Nanobody substitutions against a STAS domain-containing protein

The starting design is a 123-residue nanobody that sits against a helical surface of its target, a STAS domain-containing protein, and reaches it with all three CDR loops. Every structure and outcome here is computed, and none is measured.

Target sequence: MTADAGLPILRLGDILISGLLSDLDDTTALRFTDELTTRISDESIRGVILDISRLEIIDSFVARVLMQLAATGRLLGARMIVAGMRPAVAITLSELGLRLTGVQTALNAEQAMELLGWRRPAEAAEEAPHAS

Starting nanobody: QVQLQESGGGLVQPGGSLRLSCAASGDIIYIFLMGWYRQAPGHQRELVAVKLNENHVKYTESVKGRFTISRDNARKMVYLQMNSLKPEDTAVYYCNANVIYRRGGKSGLDDYWGQGTQVTVSS

This is the structural model for those sequences.
Amino acid sequence: MTADAGLPILRLGDILISGLLSDLDDTTALRFTDELTTRISDESIRGVILDISRLEIIDSFVARVLMQLAATGRLLGARMIVAGMRPAVAITLSELGLRLTGVQTALNAEQAMELLGWRRPAEAAEEAPHAS
Amino acid sequence: QVQLQESGGGLVQPGGSLRLSCAASGDIIYIFLMGWYRQAPGHQRELVAVKLNENHVKYTESVKGRFTISRDNARKMVYLQMNSLKPEDTAVYYCNANVIYRRGGKSGLDDYWGQGTQVTVSS
Repeated sequence: MTADAGLPILRLGDILISGLLSDLDDTTALRFTDELTTRISDESIRGVILDISRLEIIDSFVARVLMQLAATGRLLGARMIVAGMRPAVAITLSELGLRLTGVQTALNAEQAMELLGWRRPAEAAEEAPHAS
Repeated sequence: QVQLQESGGGLVQPGGSLRLSCAASGDIIYIFLMGWYRQAPGHQRELVAVKLNENHVKYTESVKGRFTISRDNARKMVYLQMNSLKPEDTAVYYCNANVIYRRGGKSGLDDYWGQGTQVTVSS
């Protein structure tokens, strides 16, 4: 029911956070990936957390979208972490023969932030080595 | 079904230029990423260039400034203009595309590879 819950891309420091729902279609996948690519490039993002805790069922299309997002992130120098993968989804991926090669996973968004080394921003202070 | 066809490879002297083309055909809804990889003998396949979206491209460092990727969405083509070629650029160049396609009323996403085109830079 939350129509745009899988589309909003929120920013926390140099990390983007978003989520996916079960009814991902090709139009939504195209828009989401294009927006994510643009945001990572233009905002110097180092990490992206994709929360899939609301994803109950996965098929090969959604799995390949996840792999594509991770590949895009790597090409742009950002780490993609998939958070909240349910056991049933993981089993289905294995049964489909789909390895999420190059995709890090985390139990939840909090662990994903920890894996990215998230710290409270001190950017208002003297810590401004953003260049590069 | 979905097929990728490369063309434009060949033998060229150092400092020369070549333009590679890759045509995608089949029951395609959209081509998501389209780009080029290469593989030299005894080496792993490596990224050369990829068109990420309308405004963003990625090149491997060794070709920046010498190679230019471009895309014609209407004709489902991607091009690689290769200038100032060096012997180190000798490889088989493969077109790769991530394609959203239609199958029995359902959408699918998969990546496809061409058969490759040889580029040889030699005196």

Numbering is sequential along each chain and follows no antibody scheme. In CDR1, Y30 and F32 rest against target L30, F32 also meets target T33, and F32 and L33 touch target Q68. In CDR2, L52 lies against target L75 and L76, N53 hydrogen-bonds to target D34, and H56 meets target T38 and S41.

In CDR3, N98 touches target Q68, while I100 and S107 contact target D26, the serine through a hydrogen bond. L109 covers target F61, R64 and V65, and D110 forms a salt bridge with that arginine. Each step below alters the nanobody and is compared with the baseline, the best design up to that point.

Step 1. Think of N53G/L109D/D110S as a downgrade to predicted binding. The variant cannot be placed reliably on the target. Glycine has no side chain to hydrogen-bond with target D34, aspartate brings a charge to the largely nonpolar patch around target F61 and V65, and serine cannot form the salt bridge with target R64. Any of these could contribute, and this step does not separate them.

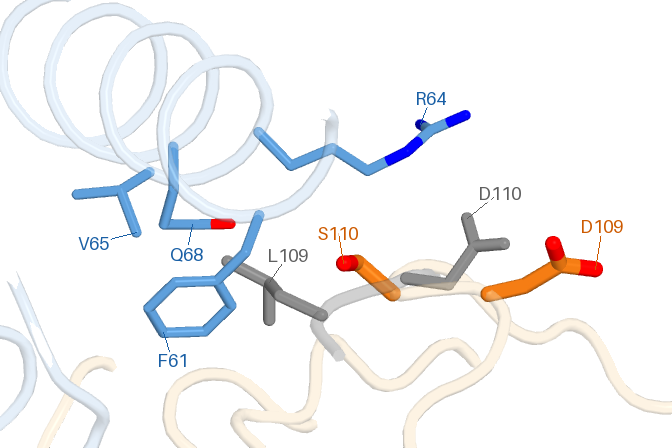
L109D and D110S near target F61, R64, V65 and Q68, with the variant laid onto the earlier pose; old side chains are gray, new ones orange and target residues blue. These views use one predicted model apiece and draw its polar contacts as dashes; a bond that most other predictions lack is treated as absent in the text.

Step 2. F32L yields a binder predicted to grip the target far less firmly than the baseline. The CDR1 phenylalanine spans target L30, T33 and Q68, and with leucine the binding position becomes uncertain. In this baseline, the smaller side chain may cover too little of that surface.

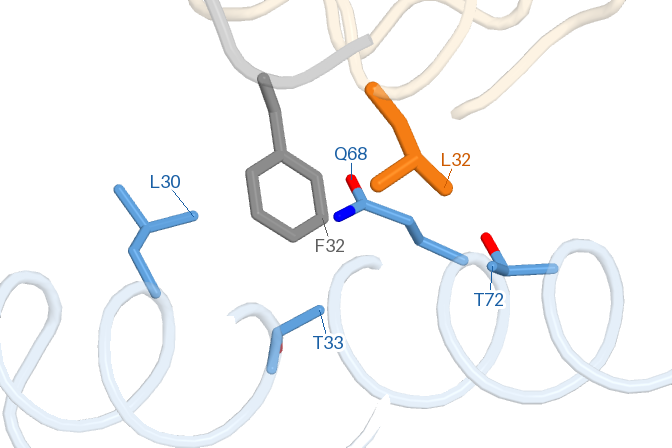
F32L with target L30, T33, Q68 and T72.

Step 3. The thing to know about L33H/H56L/D111Y is that it greatly weakens the predicted interaction. No dependable pose emerges. A polar ring replaces the leucine beside target Q68, and a nonpolar side chain replaces the histidine beside the hydroxyl-bearing target T38 and S41. D111, in CDR3, has no steady contact to lose, and the shares of the three substitutions are unknown.

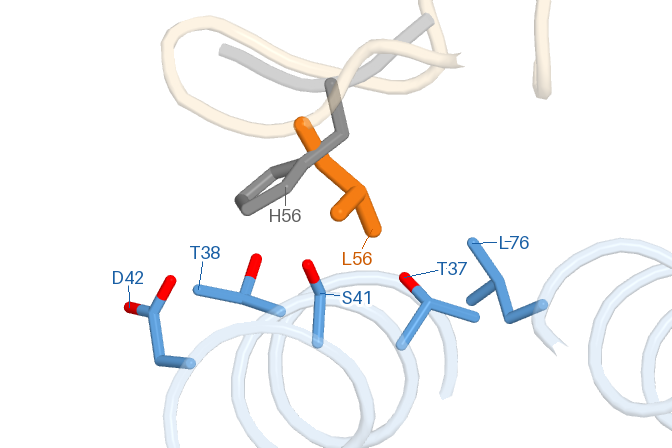
H56L with target T37, T38, S41, D42 and L76.

Step 4. L109S is a large downgrade to predicted binding. Leucine lies across target F61, R64 and V65, whereas the serine variant finds no clear placement. A small polar side chain probably leaves this patch poorly covered, which would also fit the loss with aspartate among the substitutions of step 1.

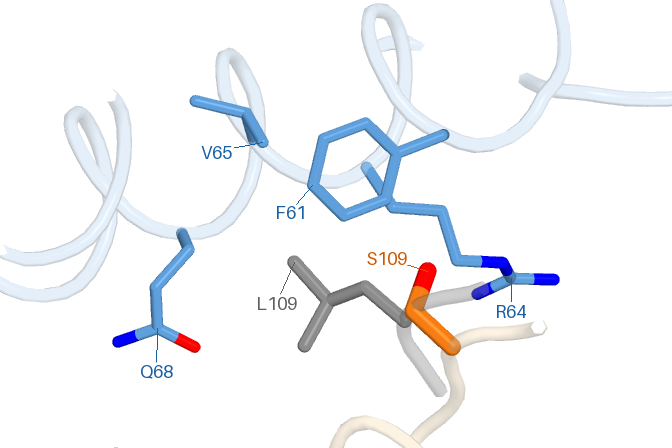
L109S, laid onto the earlier pose, with target F61, R64, V65 and Q68.

Step 5. Y30I gives a binder with a much looser predicted grip. The CDR1 tyrosine rests against target L30, and the model cannot settle on a pose without it. Isoleucine is nonpolar and might be expected to suit a leucine partner, so nonpolar character alone appears insufficient here.

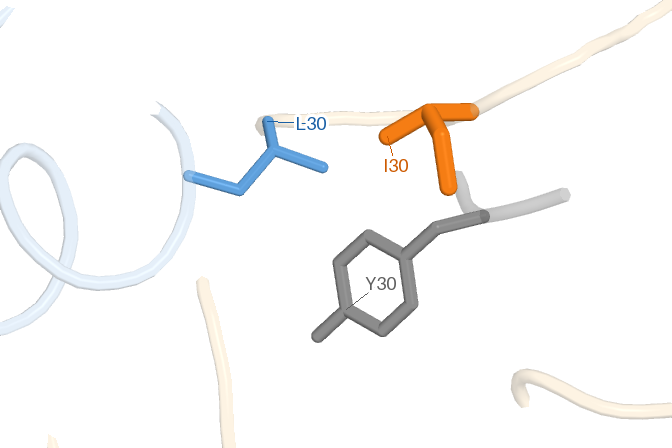
Y30I with target L30.

Step 6. I29P sharply weakens the predicted interaction. The CDR1 isoleucine only grazes target D26, so lost contact hardly explains why the variant lacks a trustworthy pose. Proline restricts the backbone and removes an amide hydrogen, and it may distort the loop that presents Y30 and F32.

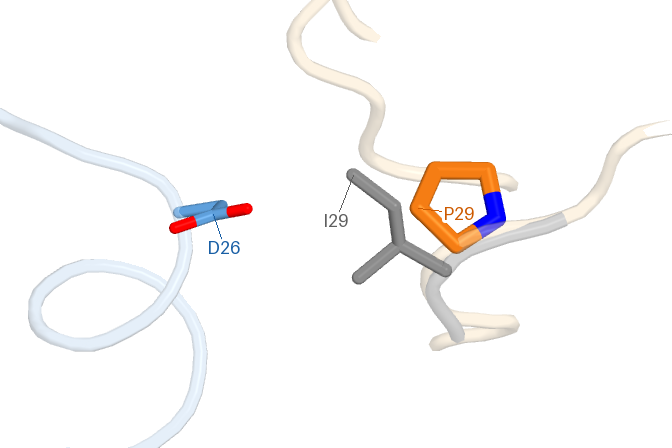
I29P, laid onto the earlier pose, with target D26.

Step 7. Think of L52H/H56L/S107Y as a major setback for predicted binding. Its position on the target is unresolved. Histidine brings polarity to target L75 and L76, and bulky tyrosine replaces the serine that hydrogen-bonds to target D26. H56L recurs from step 3, but neither step tests it alone.

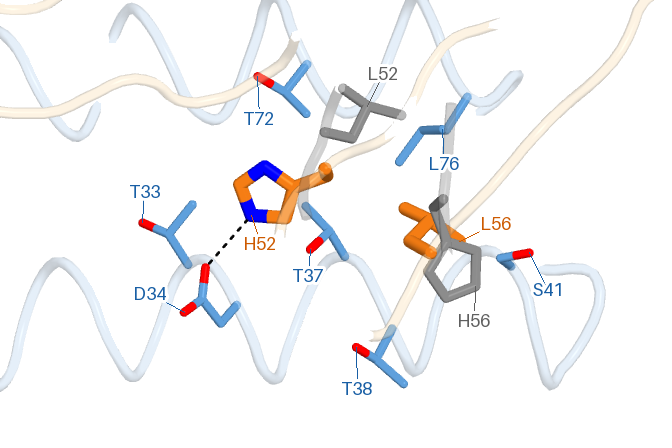
H56L and L52H with target T33, D34, T37, T38, S41, T72 and L76.

Step 8. Y30F yields a binder predicted to hold the target far less firmly. Phenylalanine keeps the ring that meets target L30 and lacks only the hydroxyl, yet no reliable pose results. The tyrosine shows no hydrogen bond to the target, so the contacts leave this unexplained. Together with step 5, the result suggests a specific preference for tyrosine in this baseline.

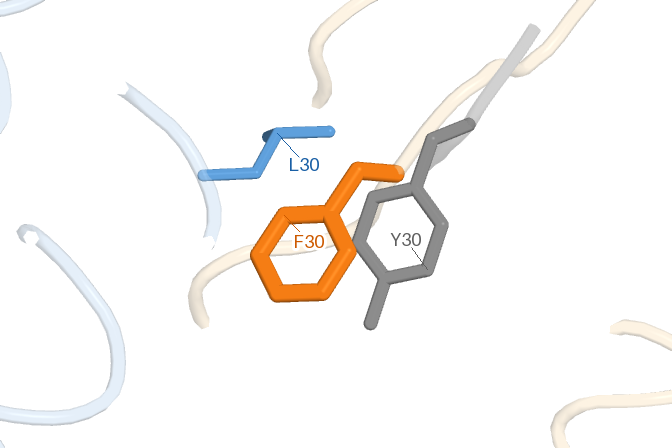
Y30F with target L30.

Step 9. The thing to know about G108Y is that it strengthens the predicted interaction. Like the glycine before it, this CDR3 tyrosine only brushes target F61. The gains appear elsewhere: nanobody R102 forms a salt bridge with target D26, and nanobody L52 reaches target T37. Replacing a flexible glycine may steady the loop in a favorable shape. G108Y enters the baseline.

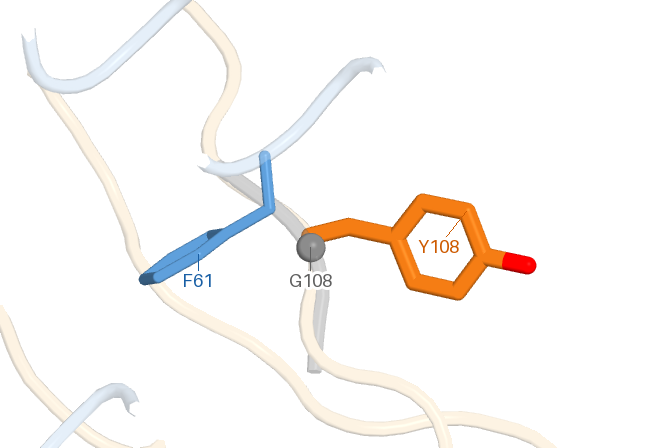
G108Y with target F61.

Step 10. Think of H56V as roughly neutral for predicted binding. In the current baseline, histidine meets target T38 and S41 and hydrogen-bonds to target D42. Valine gives up T38 and D42, keeps S41, and adds target T37 and L76. Nanobody L33 also loses target Q68, and nanobody K58 loses target L75. The new nonpolar contacts seem to balance these losses, and the baseline keeps H56.

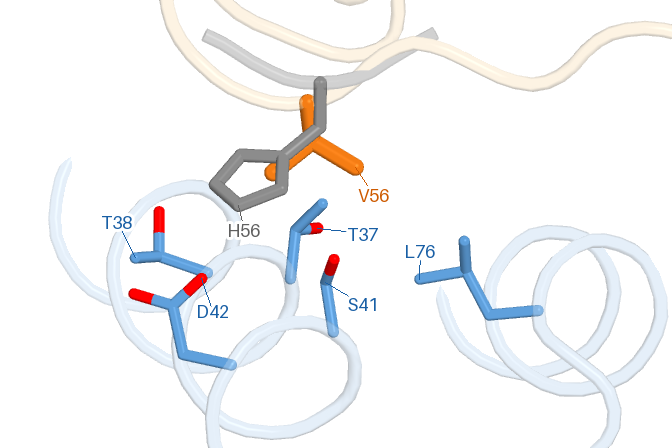
H56V with target T37, T38, S41, D42 and L76.

Step 11. I29F produces a binder expected to grip the target more firmly. Where isoleucine makes only glancing contact with target D26, phenylalanine lies against it. The larger side chain probably fills space at the edge of the interface without the backbone restriction of proline. I29F is carried forward.

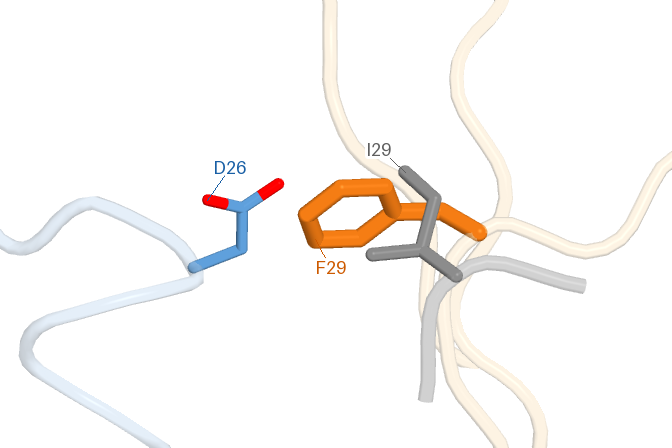
I29F with target D26.

Step 12. R102H greatly weakens the predicted interaction. The CDR3 arginine forms the salt bridge with target D26 that appears in step 9, and the histidine variant has no well-defined placement. Histidine is shorter and mostly uncharged at neutral pH, so it likely cannot sustain that pairing.

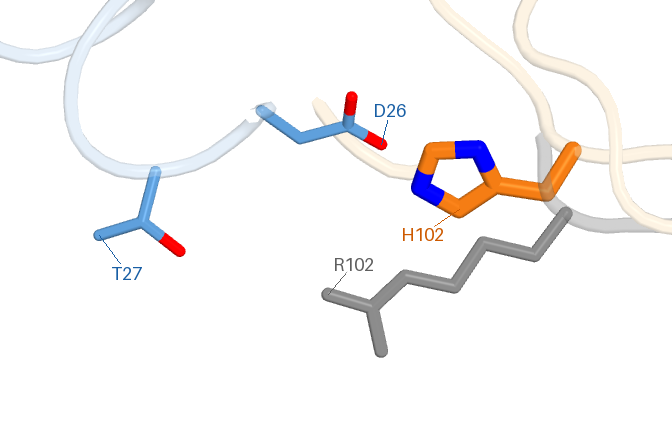
R102H with target D26 and T27.

Step 13. F32L, now made on the baseline containing G108Y and I29F, is an upgrade to predicted binding. Leucine keeps target L30 but gives up T33 and Q68, and nanobody I100 loses target D26 and L30. These losses do not explain the gain. The reversal from step 2 suggests that the surrounding sequence matters, perhaps because the pose now has enough support without the ring. F32L joins the baseline.

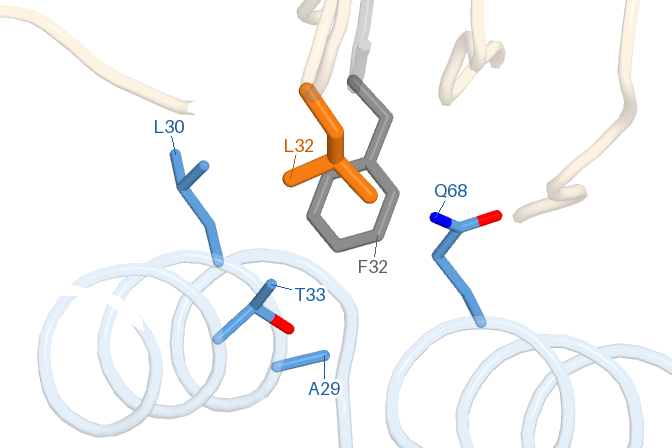
F32L with target A29, L30, T33 and Q68.

Step 14. L33V/H56V/V57T yields a binder with a firmer predicted grip. V33 skims target Q68, where leucine lightly touches both Q68 and T72. V56 again trades target T38 and D42 for T37 and L76, and position 57 in CDR2 makes no steady contact before or after. Nanobody L52 shifts from target T37 to T72, N53 gains a hydrogen bond to the backbone of target D34, and L32 loses target L30. CDR2 may be better seated, but no single substitution can take the credit, and H56V alone is about neutral on the baseline of step 10. All three are carried forward.

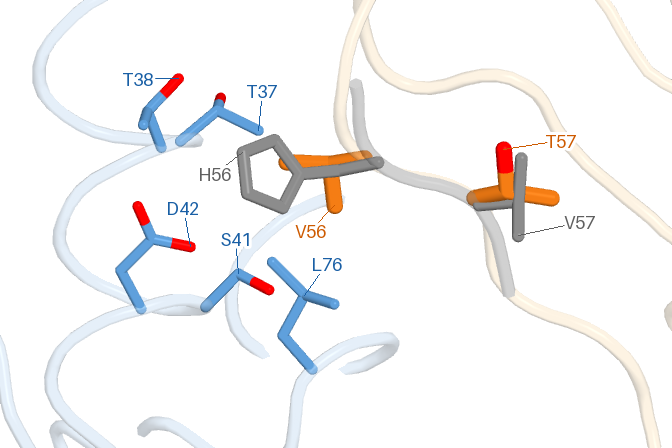
H56V and V57T with target T37, T38, S41, D42 and L76.

Step 15. The thing to know about N53K is that it weakens the predicted interaction. Asparagine hydrogen-bonds to target D34, including its backbone, and to target T38. Lysine keeps a bond to T38, lies against D34 and T37, and forms a salt bridge with D34, but loses the backbone bond. The compact amide appears to fit better than a long, flexible side chain, even one of complementary charge.

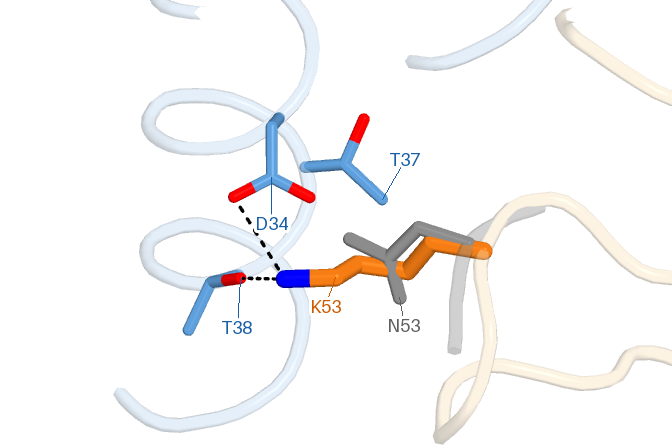
N53K with target D34, T37 and T38.

Step 16. Think of E54D as leaving predicted binding about where it is. Neither residue at this CDR2 position makes steady contact with the target, and both are negatively charged, which probably accounts for the similarity. The baseline keeps E54.

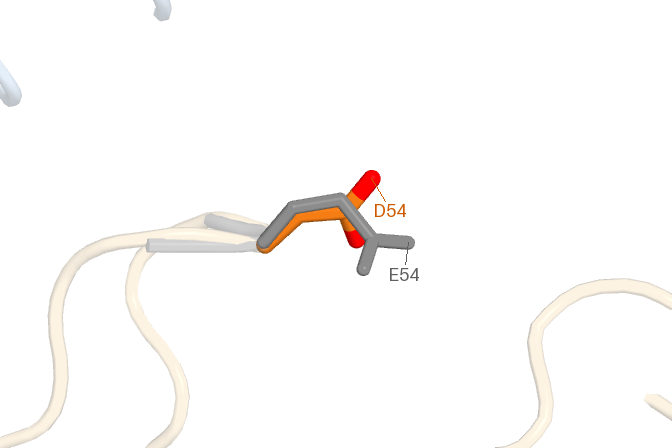
E54D, with no target residue close enough to be drawn.

The best design overall comes from step 14 and carries I29F/F32L/L33V/H56V/V57T/G108Y. Its interface is modelled with confidence, and its predicted binding is far better than that of the start.

Final nanobody: QVQLQESGGGLVQPGGSLRLSCAASGDIFYILVMGWYRQAPGHQRELVAVKLNENVTKYTESVKGRFTISRDNARKMVYLQMNSLKPEDTAVYYCNANVIYRRGGKSYLDDYWGQGTQVTVSS

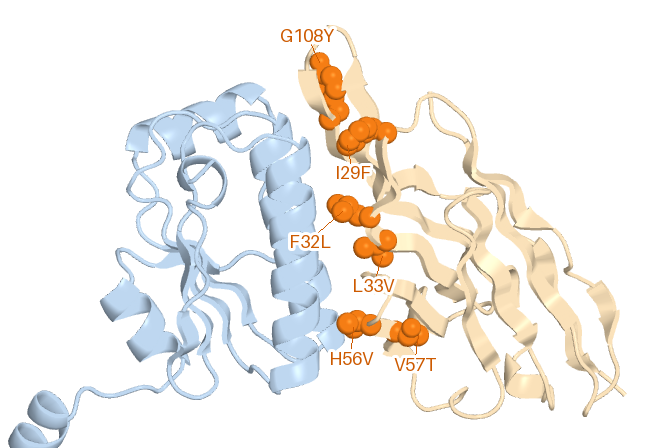
The whole final complex, with the target pale blue, the nanobody pale orange and side chains that differ from the start as orange spheres.

Against this target, the predictions favor a binder that surrounds target D26, with a long positive side chain at 102, a small hydrogen-bonding serine at 107 and an aromatic ring at 29. They favor tyrosine at 30 against target L30, and nonpolar leucine at 109 over target F61, R64 and V65. Tyrosine is preferred to glycine at 108, apparently for an indirect effect. The final model also pairs D110 with target R64, N98 with target Q68 and I100 with target F61, though none of these is tested alone.

In CDR2, the predictions favor a compact amide at 53 for target D34 and T38. Nonpolar L52 and V56 flank target L76, although histidine serves about as well at 56 where the two are compared directly. The predictions argue against proline at 29, isoleucine or phenylalanine at 30, lysine at 53, histidine at 102 and a small polar residue at 109. At position 32, they favor leucine only once G108Y and I29F are in place, so a substitution rejected on one baseline can be worth testing on another.